Side-chain changes in a nanobody against a bacterial DUF1844 domain-containing protein

The starting design was a 121-residue nanobody set against a largely helical surface of its target, a bacterial DUF1844 domain-containing protein. All structures were predicted, and every outcome was inferred from them rather than measured.

Target sequence: MSQTTENKNQKLFMYLVGTFQSSAWIALGKMKNPMTKKVEKNINQASFYIDLLDMIEVKMKGNLSEYEEQLLINTVSELKMSFMDEKDKMGNNIVQKNDDNNDLISQTNENLSYDKTGEE

Starting design: QVQLVESGGGLVQAGGSLRLSCAASGFTDGIRWMRWYRQAPGKEREWVAAINTDGGSTYYADSVKGRFTISRDNAKNTVYLQMNSLKPEDTAVYYCNVDTRFGLGDWDFYWGQGTQVTVSA

The two are predicted to dock like this:
């Protein structure tokens, strides 16, 4: 492999990581989606891009420079932390258990507590 | 069941040294990376150092390179951060992190509770 080809591949690798990183941040609602021009969340899509970055690290182990590996590991670490935070927020917004009528419940408008319907 | 326990923080004068420890337990999946991060009051969390459990490769942020050394004791499943030539800028809560990367959507990312390092002028 020529030295020129190796240099191009390193640049393309950095671009690829940056592209998936940006896509993950967009899906986490941390950046505006350039196509819709809105900030929107898609947690499943975020997980997909994070998994792609994880897979790249595993498949390319031993073939990355120290800097490339350091960048990738830090990138994945920050994305995973933000993903878990957003996943926790989504869990809190969907449904919370209600042992009584409408006491301490954080709720959506369409949710009816199944627990209050009976002697459960 | 999974537990990370950091220790070794404290108050030290500038130019001093501290050794942080992170004991990992309850991990049945392979640990691939162990890392140290730190967060000073009012600042973003920043990466400090990382060690690969497979080959022992180590990586450092520029701000600590040459002063900090990450190492691992496989027998104790413990990772250390030897911090020398400490500066007031190193004052932060230090967090241990473990990465057990597995397939799509199955990865786990674990933190300890943190240990305070305070470096006085």
């Amino acid at each position: 492999m020529s030295q020129t080809t190796e240099n191009k591949n390193q640049k393309l690798f950095m671009y690829l990581v940056g592209t998936f990183q940006s896509s993950a941040w967009i899906a986490l609602g941390k950046m505006k989606n350039p196509m819709t021009k809105k900030v929107e969340k898609n947690i499943n899509q975020a997980s997909f891009y994070i998994d792609l970055l994880d897979m790249i690290e595993v498949k390319m182990k031993g073939n990355l420079s120290e800097y490339e590996e350091q960048l990738l590991i830090n990138t994945v670490s920050e994305l995973k932390m933000s993903f878990m935070d957003e996943k926790d927020k989504m869990g809190n917004n969907i449904v919370q258990k209600n042992d009584d009528n409408n006491d301490l419940i954080s709720q959506t408008n369409e949710n009816l507590s199944y627990d209050k319907t009976g002697e459960e | 069941q999974v537990q990370l326990v950091e220790s070794g923080g404290g108050l030290v004068q500038a130019g001093g040294s501290l050794r942080l420890s992170c004991a990992a337990s309850g991990f049945t999946d392979g640990i691939r990376w162990m890392r140290w991060y730190r967060q000073a009051p009012g600042k973003e969390r920043e990466w400090v150092a990382a060690i690969n459990t497979d080959g022992g490769s180590t990586y450092y942020a520029d701000s600590v390179k040459g002063r900090f050394t990450i190492s691992r004791d496989n027998a104790k499943n413990t990772v250390y951060l030897q911090m020398n030539s400490l500066k007031p800028e190193d004052t932060a809560v230090y967090y241990c992190n473990v990465d057990t990367r597995f397939g799509l959507g199955d990865w786990d990312f674990y933190w300890g509770q943190g240990t305070q390092v305070t470096v006085s002028a």

Numbering runs sequentially along each chain and follows no antibody scheme. In the binder's CDR3, W107 lay against target I50, K80, F83 and M84, and F109 against target S77, K80 and M81. Binder D99 and R101 formed salt bridges with target K80 and D54 respectively, while binder R35 in CDR1 and Y59 in CDR2 hydrogen-bonded to target S77 and E69. Each step altered the running best and was judged against it.

1. The predicted binding call for D99E was a large gain. Both acids paired with target K80 and sat near the like-charged target D54, but glutamate also packed against the lysine, presumably through its extra methylene. Binder W47 gained a backbone hydrogen bond to target E78. The change was carried forward.

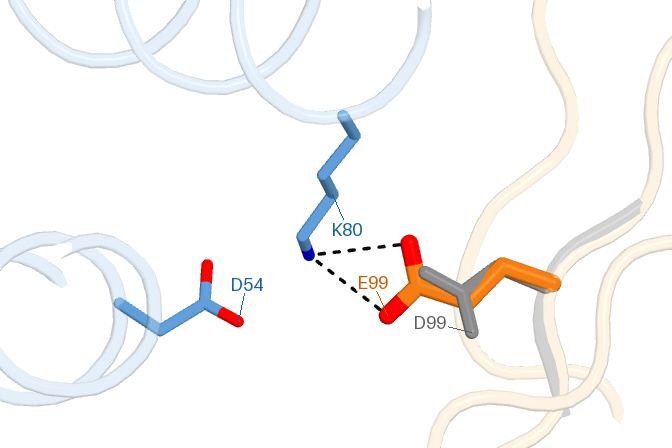
D99E beside target D54 and K80, with the old binder laid onto the new pose, the old side chain gray, the new one orange and target residues blue. Throughout, dashed lines are the polar contacts of just the one model drawn; the discussion ignores those that don't recur across predictions.

2. Were the binder to take on A50P and E99D, the expected result would be a large loss of binding. Position 50 in CDR2 only grazed target I73 and S77 either way, while aspartate kept the salt bridge to target K80 but lost the packing. The pose shifted, breaking hydrogen bonds to target S77 and E78. This step could not apportion the loss, and neither change was kept.

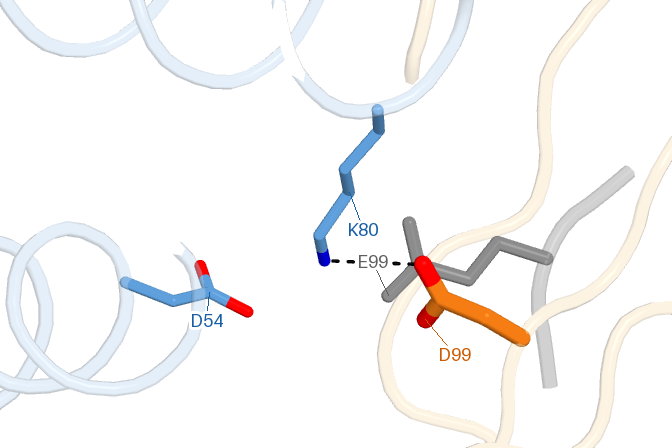
E99D with target D54 and K80.

3. In silico, E99Y sharply lowered affinity for the target. No reliable pose emerged, so new contacts could not be read. A bulky, neutral ring cannot replace the salt bridge to target K80, which probably contributed.

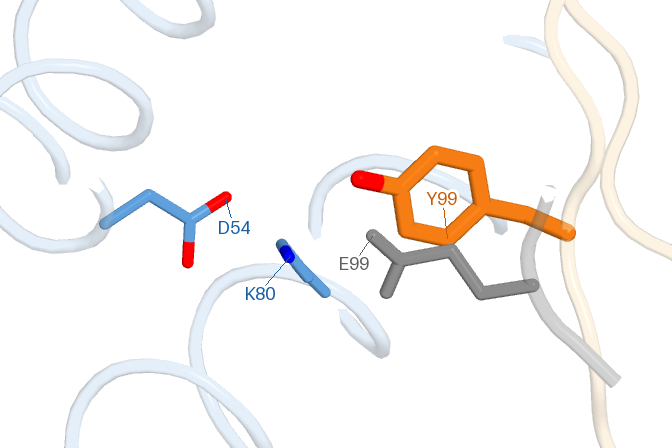
E99Y laid onto the earlier pose, with target D54 and K80.

4. Predicted affinity for the Y59H variant went down. Histidine still rested on target E69, Q70 and I73, but hydrogen-bonded to Q70 in place of E69. The longer tyrosine, whose hydroxyl reached that acid, seemed the better fit and was retained.

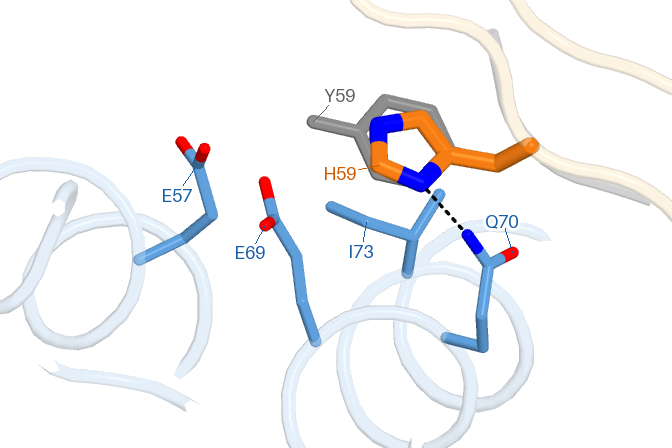
Y59H with target E57, E69, Q70 and I73.

5. Modelled in complex with the target, the E99S variant appeared a much weaker binder. Its placement was uncertain. Serine is small, so bulk alone was unlikely to explain the sensitivity here; it lacks both the charge and the reach that glutamate offered target K80.

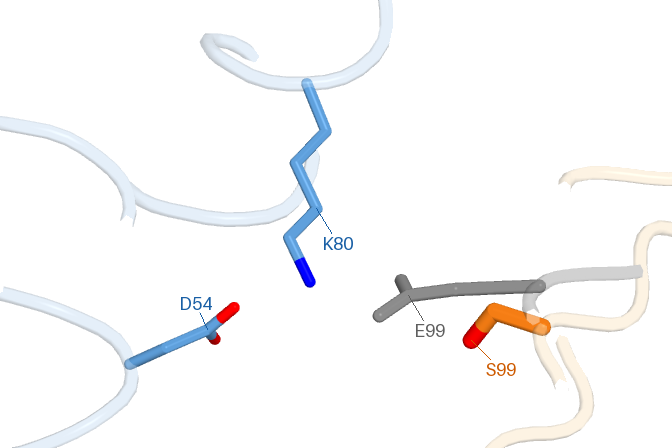
E99S with target D54 and K80.

6. A50P alone was expected to lower affinity greatly. Alanine had only brushed target I73 and S77, yet the variant had no dependable pose. Such slight contacts did not explain the loss, although proline may have distorted the binder's strand.

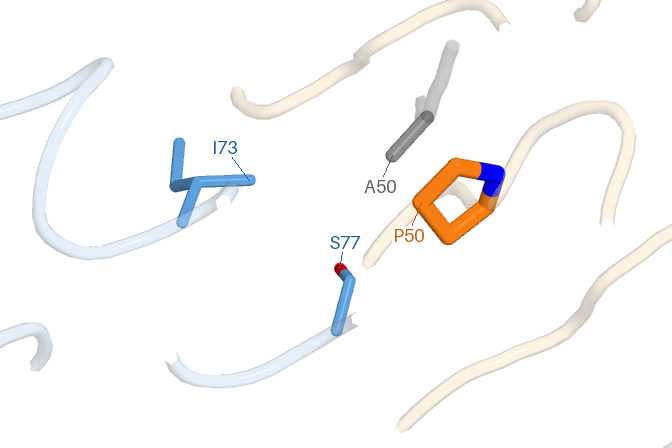
A50P with target I73 and S77.

7. The computed binding call for R35I was a large loss. Arginine had hydrogen-bonded to target S77 despite lying near the positive target K80. Isoleucine's side chain cannot make that bond, a plausible reason why the variant could not be placed with confidence.

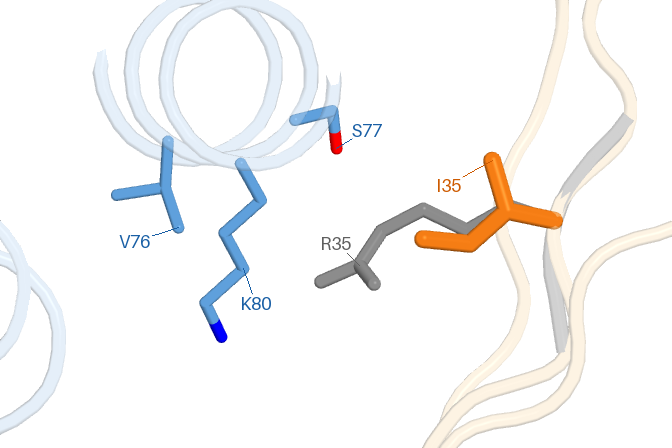
R35I laid onto the earlier pose, with target V76, S77 and K80.

8. Were the binder to adopt E99R, the predicted result would be far weaker binding. The complex was left unresolved. Reversing the charge probably turned attraction to target K80 into repulsion, which the nearby target D54 apparently could not offset.

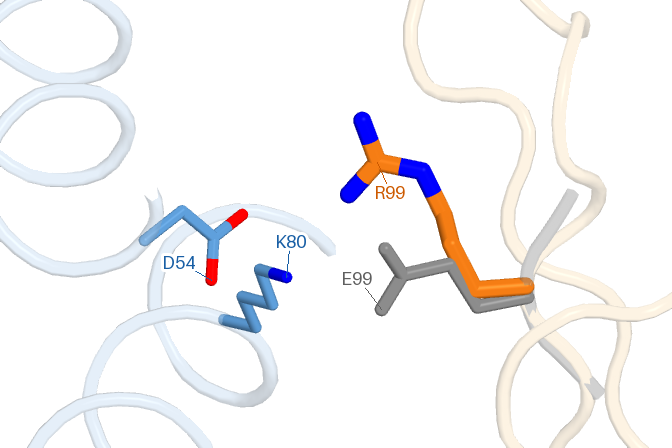
E99R laid onto the earlier pose, with target D54 and K80.

9. In silico, R32E raised affinity. Neither residue at this CDR1 position held a steady target contact, so the effect seemed indirect. The pose shifted: binder R35, W107 and F109 gained packing on target S77, M84 and M81 respectively, while W107 gave up contacts with target S47, D51 and D54. R32E joined D99E in the running best.

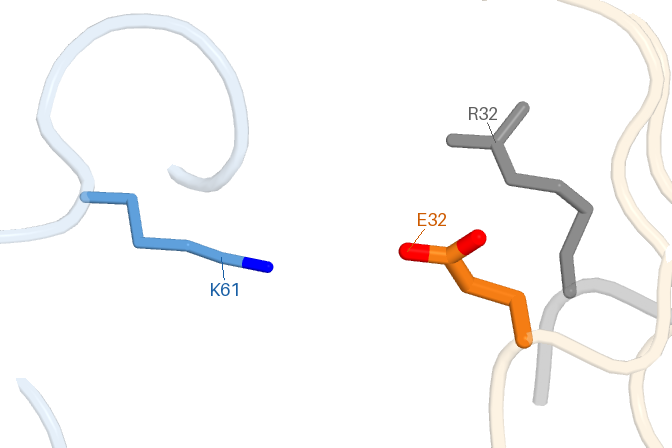
R32E with target K61.

10. Predicted affinity for the G105F variant fell. Like glycine, phenylalanine at this CDR3 position scarcely reached target D51, and binder R35 lost its packing on target S77. The ring seemingly added hydrophobic bulk near an acid without finding a partner.

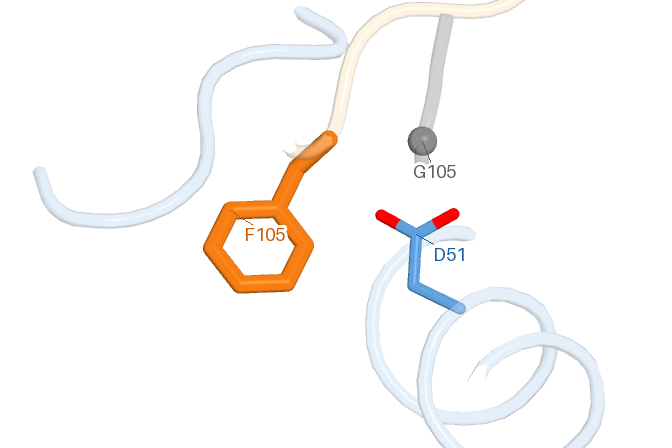
G105F with target D51.

11. The L104P variant, modelled with the target, seemed a weaker binder. This CDR3 leucine had covered target M55 and V58, whereas proline only skimmed target D54 and M55. The lost hydrophobic contact, perhaps with a stiffened loop, apparently outweighed a salt bridge gained between binder D54 and target K61.

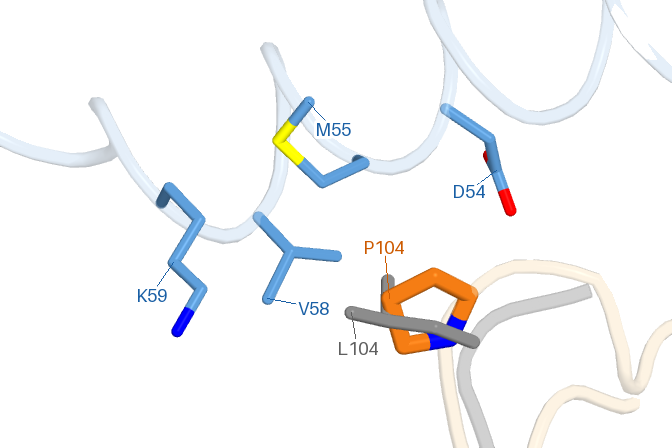
L104P with target D54, M55, V58 and K59.

12. W107D and F109M together were expected to lower affinity severely. The two rings had spanned target K80, M81, F83 and M84, and without them no credible pose was found. This largely nonpolar patch probably suited aromatic residues, though neither change was tested alone.

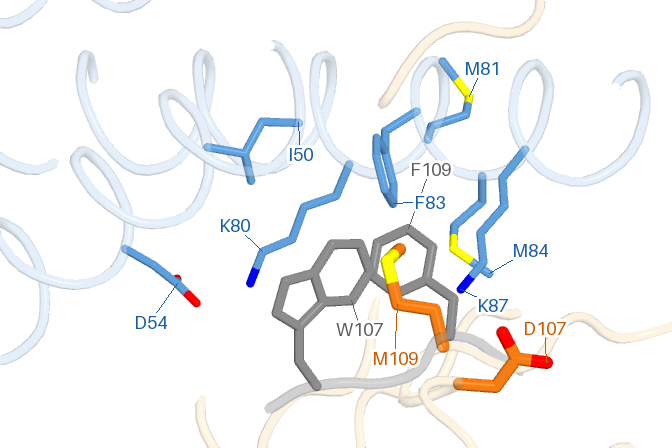
W107D and F109M laid onto the earlier pose, with target I50, D54, K80, M81, F83, M84 and K87.

13. The predicted call for E32Y with R35Y was a large loss of binding. Binder E32 had no steady partner, whereas R35 had both bonded to and packed against target S77. The variant lacked a trustworthy pose. This echoed R35I, but E32Y could also have contributed.

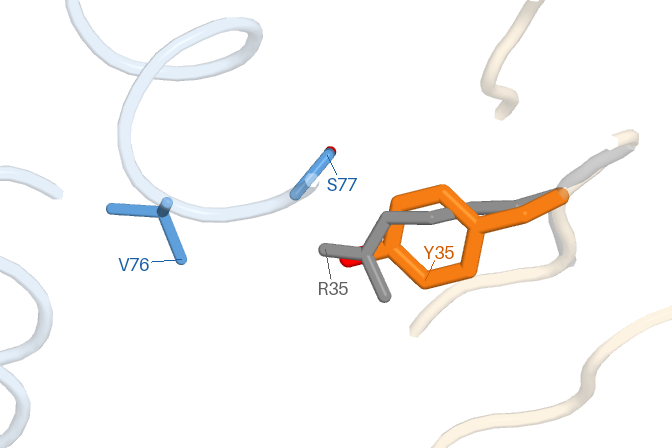
R35Y laid onto the earlier pose, with target V76 and S77.

14. Were the binder to take on Y59S and E99M, much weaker binding would be expected. The pair removed the ring lying across target E69, Q70 and I73 and the charge facing target K80, leaving the pose uncertain. Both positions had already proved sensitive, so either might have mattered.

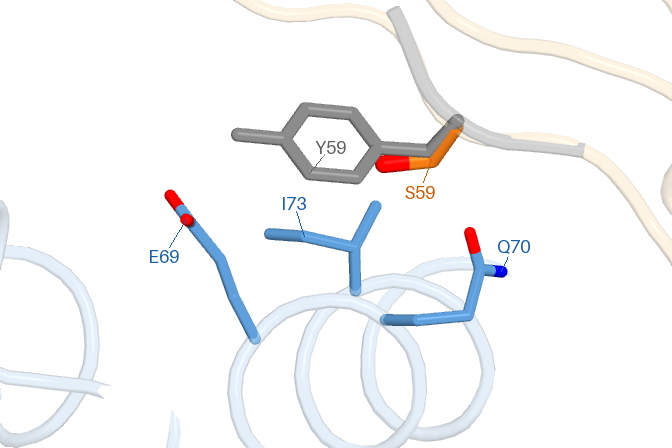
Y59S laid onto the earlier pose, with target E69, Q70 and I73.

15. In silico, G103E left affinity about the same. Neither residue made a lasting target contact, suggesting that this part of CDR3 faced solvent. The running best kept its glycine.

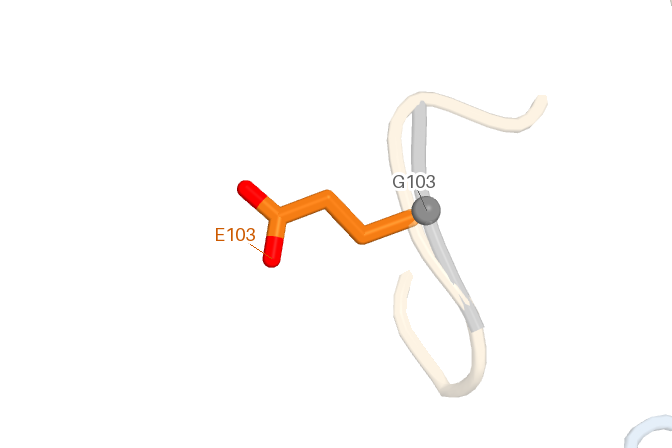
G103E, with no target residue close enough to be drawn.

16. Predicted affinity for the R101D variant dropped steeply. Arginine had formed salt bridges with target D54 and E57, whereas aspartate held no steady contact and was probably repelled by those acids. Binder W107 also traded target M84 for S47 and D51. Arginine was retained.

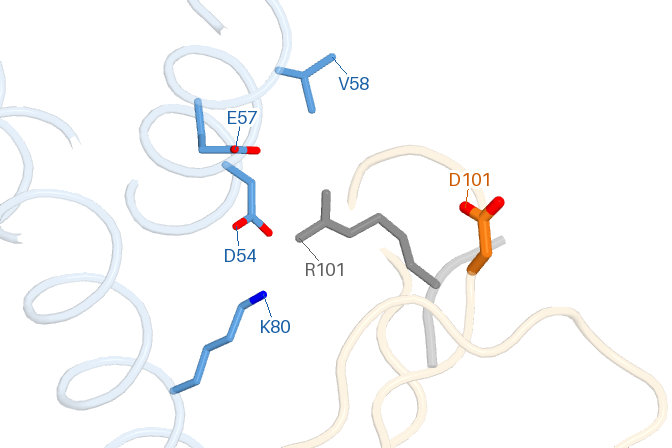
R101D with target D54, E57, V58 and K80.

17. W33Y and G105Y together were expected to raise affinity. In CDR1, Y33 kept tryptophan's contact with target I73 and added packing and a hydrogen bond to target E57. Binder Y105 settled against target D51 and M55, where glycine had barely reached D51. Phenylalanine had not managed this, but the hydroxyl's role could not be separated from that of W33Y. Both changes were kept.

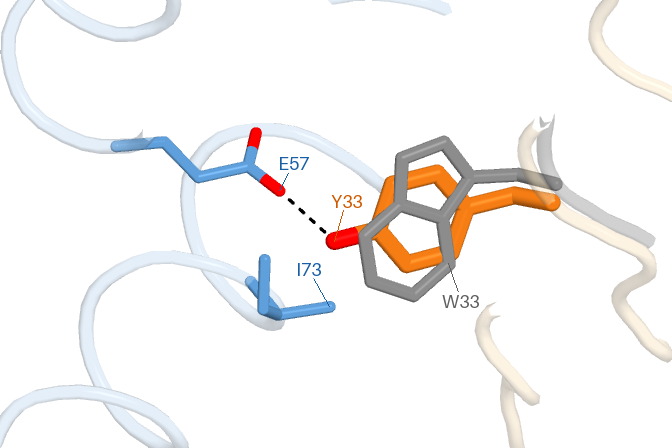
W33Y with target E57 and I73.

The best design overall carried R32E, W33Y, D99E and G105Y. Its interface was confidently modelled, and its predicted binding was far better than at the start.

Final design: QVQLVESGGGLVQAGGSLRLSCAASGFTDGIEYMRWYRQAPGKEREWVAAINTDGGSTYYADSVKGRFTISRDNAKNTVYLQMNSLKPEDTAVYYCNVETRFGLYDWDFYWGQGTQVTVSA

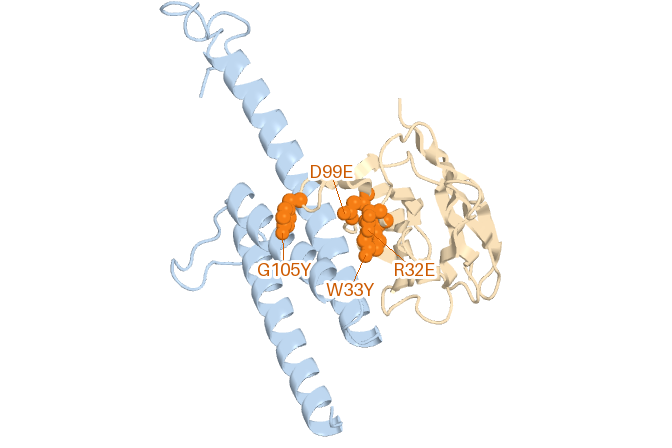
The final complex, with the target pale blue, the binder pale orange and side chains that differ from the start as orange spheres.

For this target, the predictions favored a binder with two complementary charges in CDR3: glutamate at 99, long enough to pair with and pack against target K80, and arginine at 101 facing target D54 and E57. They also favored aromatic residues at binder 107 and 109 over target M81, F83 and M84, leucine at 104 against target V58, and hydrogen bonds from arginine at 35 to target S77 and from tyrosine at 59 to target E69. Tyrosines at binder 33 and 105 helped as a pair, and glutamate at 32 helped without a steady contact. In the binder, the predictions disfavored shortening, neutralizing or reversing the acid at 99, an acid at 101, proline at 50 or 104, phenylalanine alone at 105, and the loss of R35, Y59 or the aromatic pair at 107 and 109.